The target was a GNAT family acetyltransferase from Eubacteriales, possibly one domain of a longer protein: MIPTIGLSIKALKKEPFSGSHCGMRYYLNVLDDMLYAYIYSEPWCFEATPDDQKEQKEFPFTQEGLDAAVDWLNAVYEERRLQFNKAEKDKMKHFLGR
The starting design was a 92-residue minibinder: GEIILPVSKNVKIVIKKQADGSYHVELRYLNPKGYSLKIFKQFIKNGEIGKKEVVDILFILEYIIEKSKDKEARKSAKKIFKELLKELKKLQ

The predicted pose of the binder on its target:
């Protein structure tokens, strides 16, 4: 389960919400009353990850829409858990020997 | 609280604690309040910032070095990268 304490409609009005869980990265932003949720993999931050490596989904900017976005993030994590966990492991090895 | 490493006046790396006790590291554009690299290295030495966070920071610095159009940010990122790579190797 992704860690969502601090994630709220009120908080999202002020700034984007980002986080990570076991190799999956996620980013939530609001534009024009629409909630945009993004899923991408380690090791690069949001700005550094190419757009074709991000999966985006739109939700209404409402509590129901936010709950649905979190459900989607958790579902994708469970579906692709092994891929994300491998990405985390590979990230931790990247700078060894440099 | 958040731990902020300034790269340049317009470019910062932020470590935030998540609800599960893990840390998330991101690139952010903030006012340059934060910790000097010297103090930041002390956090690494005393275990407040771990190997995972250092690796995350190195990826962000590599991105800045390769892609940023801000010469100050690139120059600073190269210096920080070299110093933090040394710290990562000590954590072996």
């Amino acid at each position: 389960m992704i860690p969502t304490i601090g994630l709220s409609i009120k908080a999202l009005k002020k700034e984007p919400f980002s986080g990570s869980h076991c190799g999956m990265r996620y980013y939530l932003n609001v534009l024009d009353d629409m909630l945009y949720a993004y899923i991408y993999s380690e090791p690069w931050c949001f700005e550094a990850t190419p757009d074709d490596q991000k999966e985006q989904k739109e939700f209404p900017f409402t509590q129901e829409g936010l709950d649905a976005a979190v459900d989607w993030l958790n579902a994708v994590y469970e579906e692709r858990r092994l891929q994300f966990n491998k990405a985390e492991k590979d990230k931790m090895k990247h700078f060894l020997g440099r | 609280g958040e731990i902020i490493l300034p790269v340049s006046k317009n470019v910062k790396i932020v470590i935030k604690k998540q609800a599960d006790g893990s840390y998330h590291v991101e690139l952010r554009y903030l006012n340059p309040k934060g910790y000097s690299l010297k103090i930041f290295k002390q956090f690494i030495k005393n275990g407040e910032i771990g190997k995972k966070e250092v690796v995350d920071i190195l990826f962000i610095l590599e991105y800045i070095i390769e892609k940023s159009k801000d010469k100050e940010a690139r120059k600073s990122a190269k210096k920080i990268f070299k110093e933090l790579l040394k710290e990562l190797k000590k954590l072996q």
Both the structures and the effects on binding described here were computed from models, and none has been tested at the bench.

The first variant combined Gln18Ser with Phe59Glu. On the binder's second strand, Gln18 touched target Pro3 and hydrogen-bonded to Tyr26 and to the backbone of Ser20. On the binder's second helix, Phe59 lay against target Pro43, Trp44, Lys91, His94 and Phe95. The pair was computed to be strongly unfavorable, so the starting design remained the current lead. The model gave no reliable placement for either new side chain. A likely reason is that Glu59 put a charge where an aromatic ring had met a largely greasy surface, but the two substitutions were not separated.

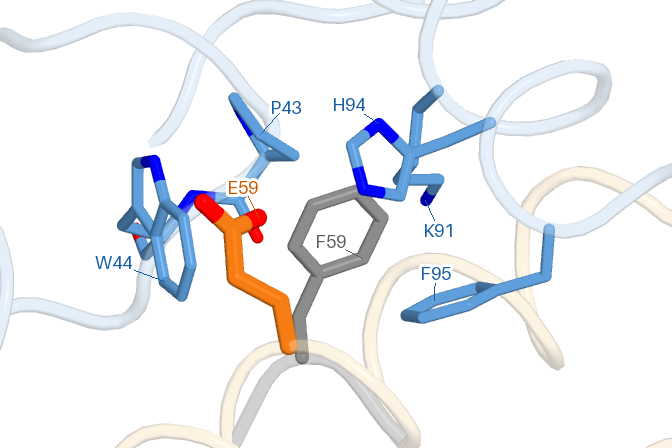
Close-up of Phe59Glu, laid onto the earlier design's pose, with the old side chain in gray, the new one in orange and target residues Pro43, Trp44, Lys91, His94 and Phe95 in blue. Dashes in these pictures mark polar contacts in a single prediction; the text follows the consensus of the predictions, so the two can differ.

Next came Lys51Arg, on the binder's second helix, where the lysine only grazed target Met92. This variant was predicted to be level with the current lead, and it was not carried forward. Arg51 made fuller contact with Met92. Since the positive charge was kept, the change was probably a mild one.

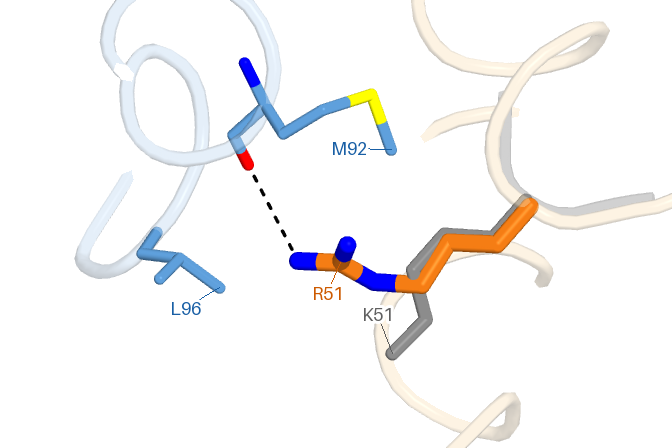
Close-up of Lys51Arg near target residues Met92 and Leu96.

Phe59Thr then changed the helix 2 phenylalanine alone, with its contacts to target Pro43, Trp44, Lys91, His94 and Phe95. It scored far below the current lead in the predictions, and Phe59 stayed. No trustworthy pose came out for Thr59. Threonine is small and has no ring, so it probably could not replace the broad contact that phenylalanine made.

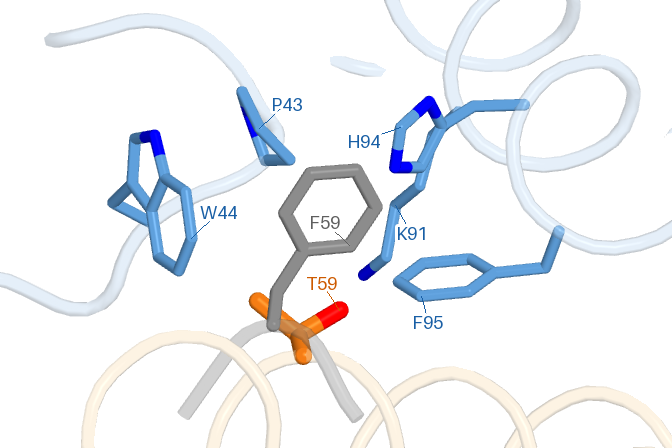
Close-up of Phe59Thr with target residues Pro43, Trp44, Lys91, His94 and Phe95.

Val55Ala was made one turn earlier on the same helix, where the valine touched target Lys91 and Met92. The computed effect was again heavily unfavorable, and valine was retained. The position of Ala55 could not be modeled with confidence. Alanine is also nonpolar, so lost size is the likelier problem.

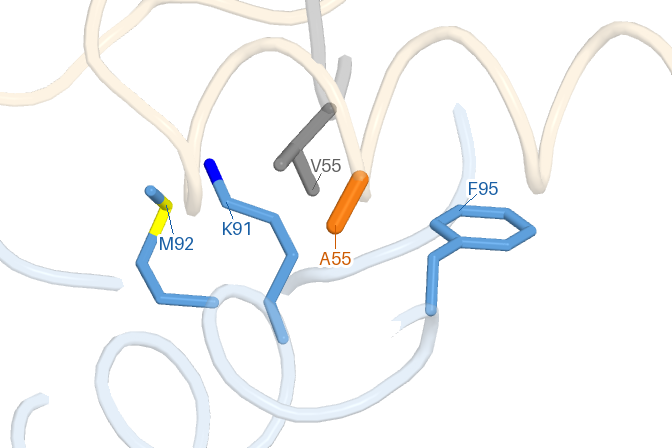
Close-up of Val55Ala, laid onto the earlier design's pose, with target residues Lys91, Met92 and Phe95.

The following variant joined Glu62Leu and Ile64Leu, both on the binder's second helix. Glu62 rested on target Trp44, while Ile64 had no lasting contact with the target. Together they were predicted to bind better than the current lead, and both were carried forward. Leu62 kept Trp44 and added Phe95, and the binder's Leu88, on its third helix, also came to rest on Phe95. Leucine probably suits these aromatic neighbors better than a charged glutamate, although the share due to Ile64Leu is unknown.

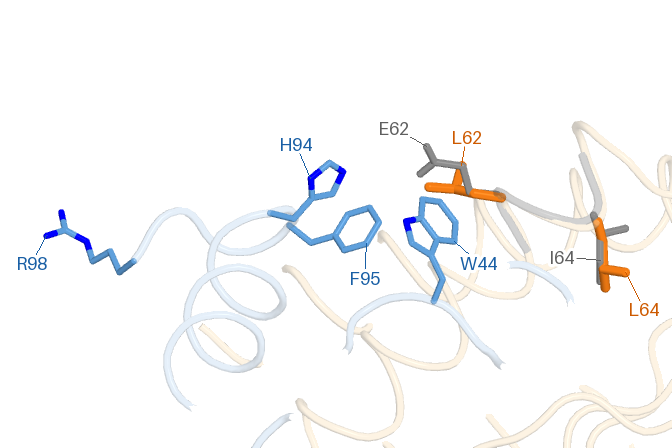
Close-up of Glu62Leu and Ile64Leu with target residues Trp44, His94, Phe95 and Arg98.

Leu27Val plus Gln92Tyr was built on that new lead. Leu27, on the binder's third strand, touched target Glu47. Gln92, at the binder's C-terminal end, touched Leu96 and hydrogen-bonded to its backbone. The variant scored about even with the current lead, and neither substitution was kept. Val27 still met Glu47 and Tyr92 still met Leu96, but the hydrogen bond was gone, as was Leu88's contact with Phe95. Similar nonpolar contact may have offset those losses.

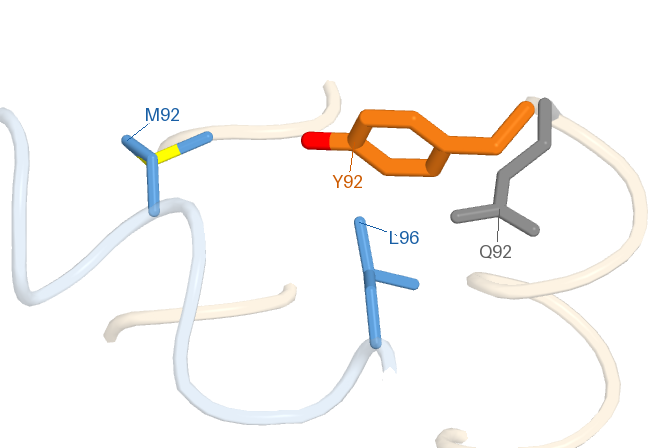
Close-up of Gln92Tyr with target residues Met92 and Leu96.

Asn31Lys altered a binder loop residue that made no steady contact with the target. It was computed to be unfavorable, and the asparagine stayed. Lys31 did not reach the target either, yet Val55 and Leu88 both lost their contact with target Phe95. Those losses fit the lower score, but how a distant loop residue caused them is not clear.

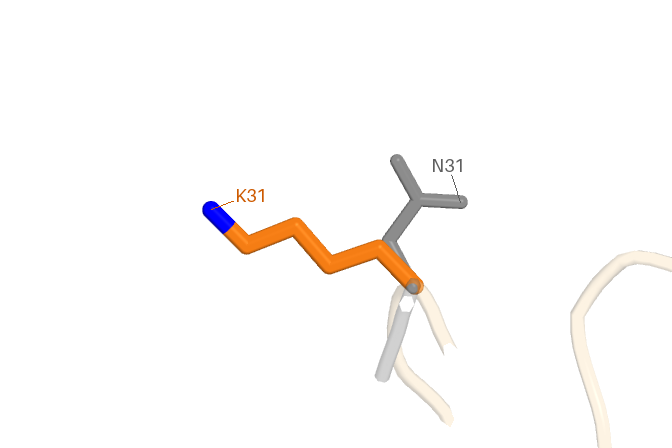
Close-up of Asn31Lys, with no target residue close enough to be drawn.

Glu26Leu and Leu58Phe were tried together. Glu26, on the binder's third strand, hydrogen-bonded to target Ser18; Leu58, on its second helix, lay against Phe95. The pair scored below the current lead by prediction and was set aside. Leu26 merely brushed Ser18, while Phe58 still held Phe95. Elsewhere the binder's Lys16 gained a salt bridge to target Glu15, but Gln18 lost Pro3 and its hydrogen bond to the Ser20 backbone. Leucine cannot replace glutamate's hydrogen bond, which may be part of the cost.

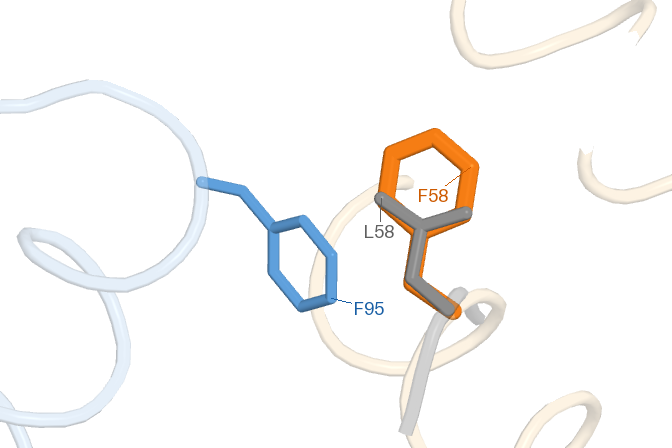
Close-up of Leu58Phe with target residue Phe95.

Another variant paired Leu58His with Phe59His, on neighboring helix 2 positions. Leu58 touched target Phe95, and Phe59 covered Pro43, Trp44, Lys91, His94 and Phe95. The prediction was strongly unfavorable, leaving the current lead in place. Neither histidine settled into a dependable pose. Histidine has a ring but is more polar than either original residue, which probably suited this greasy patch poorly; the pair does not show which change cost more.

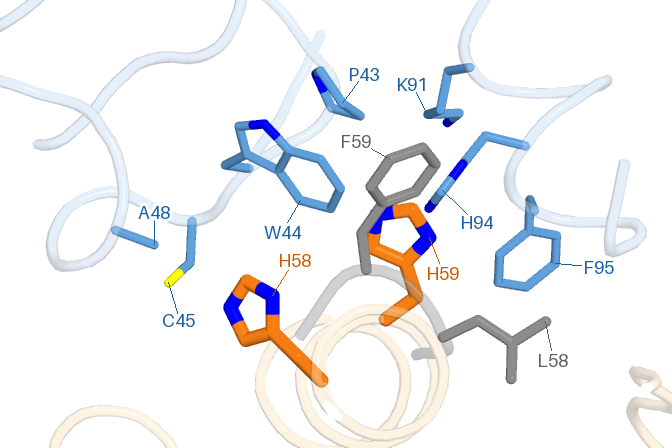
Close-up of Phe59His and Leu58His with target residues Pro43, Trp44, Cys45, Ala48, Lys91, His94 and Phe95.

Val55Tyr returned to the helix 2 valine, which in the current lead touched target Lys91, Met92 and Phe95. This substitution was predicted to be worse, though not drastically so, and was not adopted. Tyr55 kept all three contacts and even added a hydrogen bond to the backbone of Met92, while the binder's Gln92 lost its own to the Leu96 backbone. Tyrosine's bulk may have disturbed the surrounding fit.

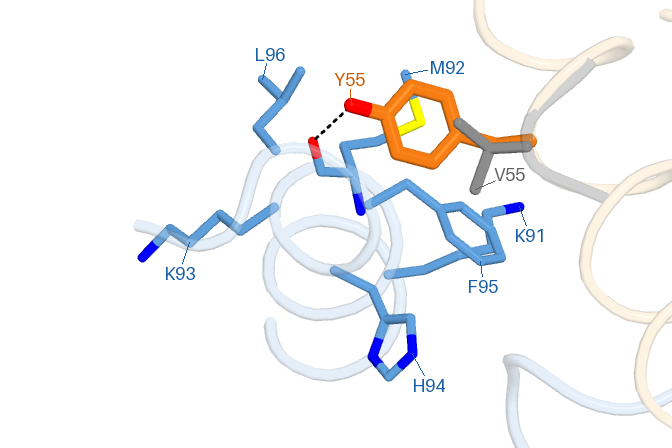
Close-up of Val55Tyr with target residues Lys91, Met92, Lys93, His94, Phe95 and Leu96.

Ser22Arg was placed on the binder's third strand, where the serine had no steady contact with the target. It scored above the current lead in the computation and became part of it. The modeled contacts do not explain why: Arg22 only skimmed target His21 and Cys22, and three contacts elsewhere disappeared, including Gln18's hydrogen bond to Tyr26.

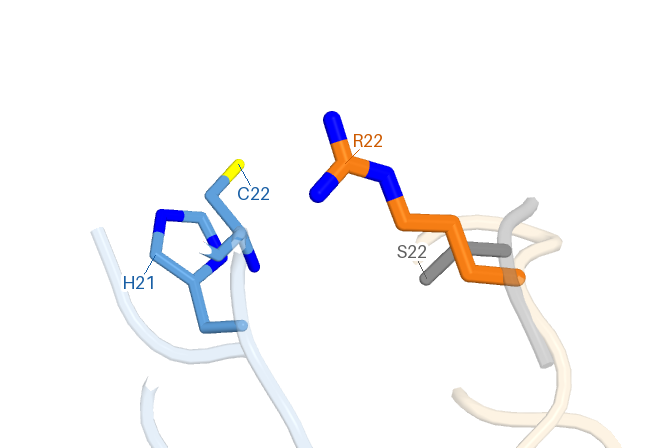
Close-up of Ser22Arg with target residues His21 and Cys22.

Ala19Leu and Asp20Pro went into the binder loop after strand 2. Ala19 touched target Ile5, and Asp20 touched Pro3. The combination was computed to be far less favorable than the current lead, so both original residues remained. Leu19 moved to Pro3, Pro20 had no steady contact, and Val55 lost Phe95. Arg22 gained contacts with Pro3 and His21, which evidently did not compensate. Proline's rigidity may have upset the loop, but the pair leaves that open.

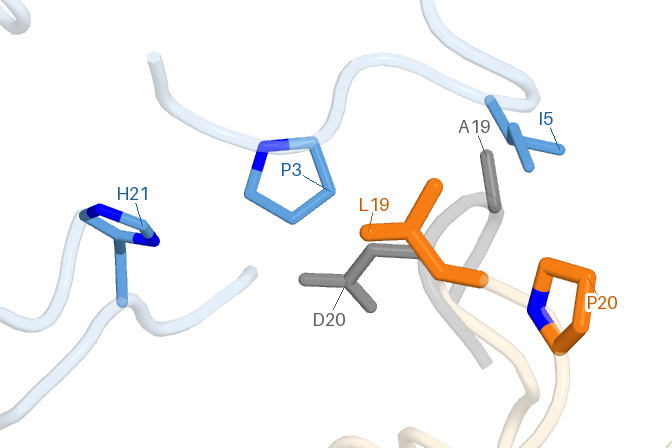
Close-up of Ala19Leu and Asp20Pro with target residues Pro3, Ile5 and His21.

Lys16Glu was combined with Phe59Met. Lys16, on the binder's second strand, hydrogen-bonded to target Ser18, and Phe59 held its usual five neighbors: Pro43, Trp44, Lys91, His94 and Phe95. The variant was predicted to be much worse, and neither change was kept. Both new side chains lacked a credible placement. Methionine is nonpolar but has no aromatic ring, a plausible shortcoming here, although the charge reversal at position 16 may also have contributed.

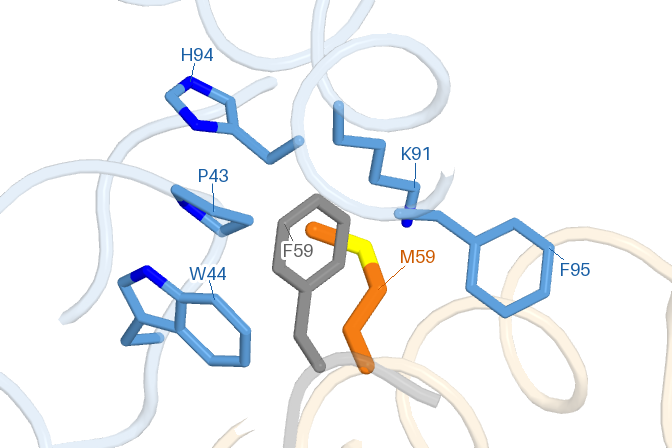
Close-up of Phe59Met with target residues Pro43, Trp44, Lys91, His94 and Phe95.

Lys52Arg lay on the binder's second helix, where the lysine formed a salt bridge with target Glu88 and touched Met92. The substitution was computed to be favorable, and arginine joined the current lead. Arg52 kept both contacts despite sitting near the like-charged Lys91, and the binder's Arg22 now also formed a salt bridge with Glu88. That additional pairing of opposite charges is a reasonable explanation for the gain.

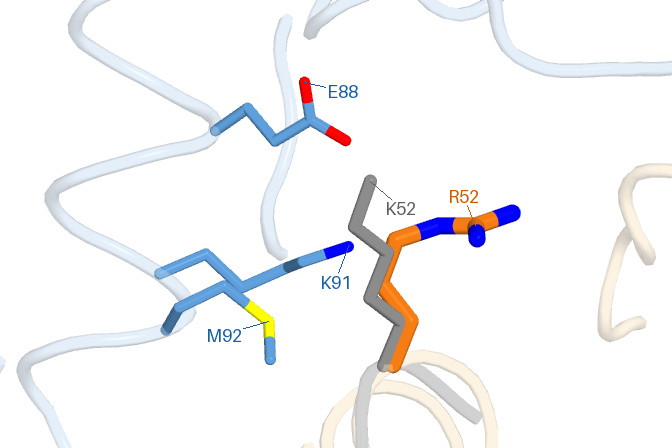
Close-up of Lys52Arg with target residues Glu88, Lys91 and Met92.

Asn31Lys was tried again, now in the updated lead, where the loop asparagine still had no steady target contact. It was predicted to be far worse and was dropped. Lys31 remained clear of the target. Lys16 gained hydrogen bonds to Ser18, but Arg22 lost its salt bridge with Glu88 and His24 lost its hydrogen bond to Ser18. The lost charge pairing may account for some of the drop.

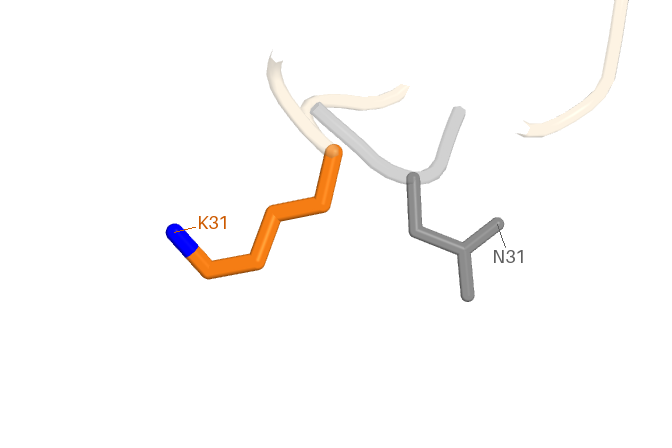
Close-up of Asn31Lys in the updated lead, with no target residue close enough to be drawn.

Phe40Ile changed a residue on the binder's first helix that had no steady contact with the target. The computed result fell far below the current lead, and phenylalanine was kept. Ile40 did not touch the target, and two contacts actually appeared elsewhere, so the interface does not explain the loss. The smaller, ringless side chain may have weakened the binder's own packing.

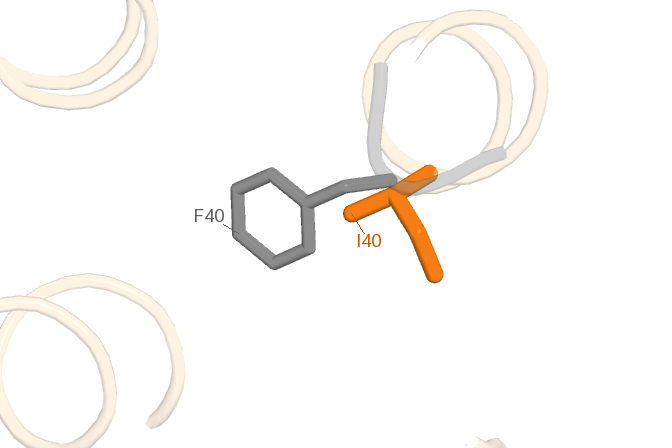
Close-up of Phe40Ile, with no target residue close enough to be drawn.

Tyr29Phe removed a hydroxyl from the binder's third strand, where the tyrosine just grazed target Glu47. This variant was predicted to be much less favorable, and the tyrosine stayed. Phe29 had no dependable pose. The hydroxyl is the only difference between the two side chains, so its polarity probably mattered, though so slight a contact does not show how.

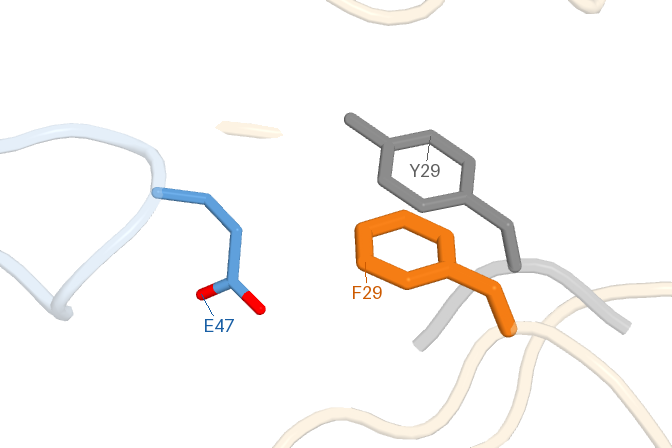
Close-up of Tyr29Phe with target residue Glu47.

Tyr35Leu, in a binder loop, was joined with Ile80Met, on its third helix. Neither original residue had a steady target contact. The pair scored far below the current lead in the predictions and was rejected. The new residues also stayed off the target; Lys16 gained hydrogen bonds to Ser18 while His24 lost one. These shifts do not explain so large a drop, and the two substitutions cannot be told apart.

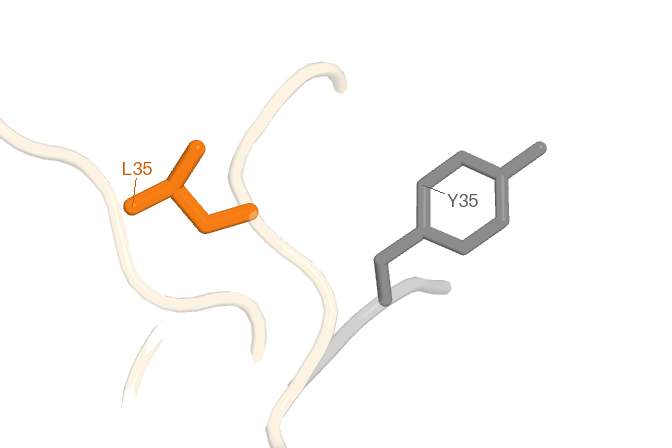
Close-up of Tyr35Leu, with the old binder laid onto the new pose and no target residue close enough to be drawn.

The overall best design therefore carried Ser22Arg, Lys52Arg, Glu62Leu and Ile64Leu, and was predicted to be far better than the start: GEIILPVSKNVKIVIKKQADGRYHVELRYLNPKGYSLKIFKQFIKNGEIGKREVVDILFILLYLIEKSKDKEARKSAKKIFKELLKELKKLQ

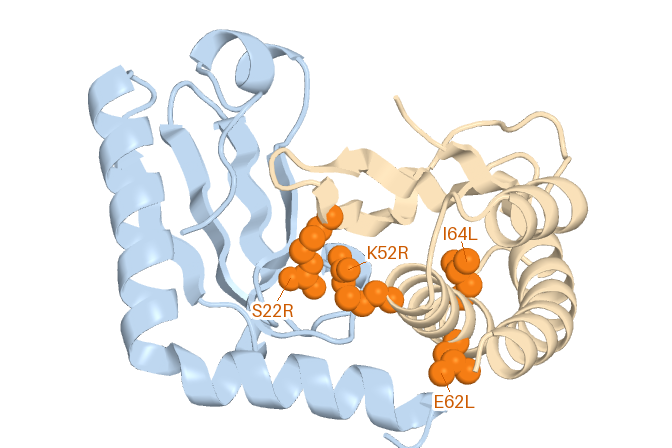
The whole final complex, with the target in pale blue, the binder in pale orange and the side chains that differ from the start as orange spheres.

For this target, the predictions favored a nonpolar helix 2 on the binder, set against target Trp44, Lys91, Met92 and Phe95. Position 59 called for phenylalanine: threonine alone was heavily penalized, and glutamate, histidine and methionine also failed, though each came with a second change. Position 55 favored valine over both smaller alanine and larger tyrosine. Leucine at 62 looked suitable beside Trp44, with the caveat that it arrived together with Ile64Leu.

Around that patch, the predictions favored positive charge facing target Glu88, with arginine at binder positions 22 and 52. On the strand side, Gln18, His24 and Glu26 offered polar contacts to the target's Ser18 to Ser20 stretch, but changes at 18 and 26 were tested only in pairs, and 24 was never varied. What the predictions advised against was putting charged or small residues at position 59, trimming Val55, and treating residues away from the interface as free to change: Asn31Lys and Phe40Ile each lowered the predicted result without touching the target.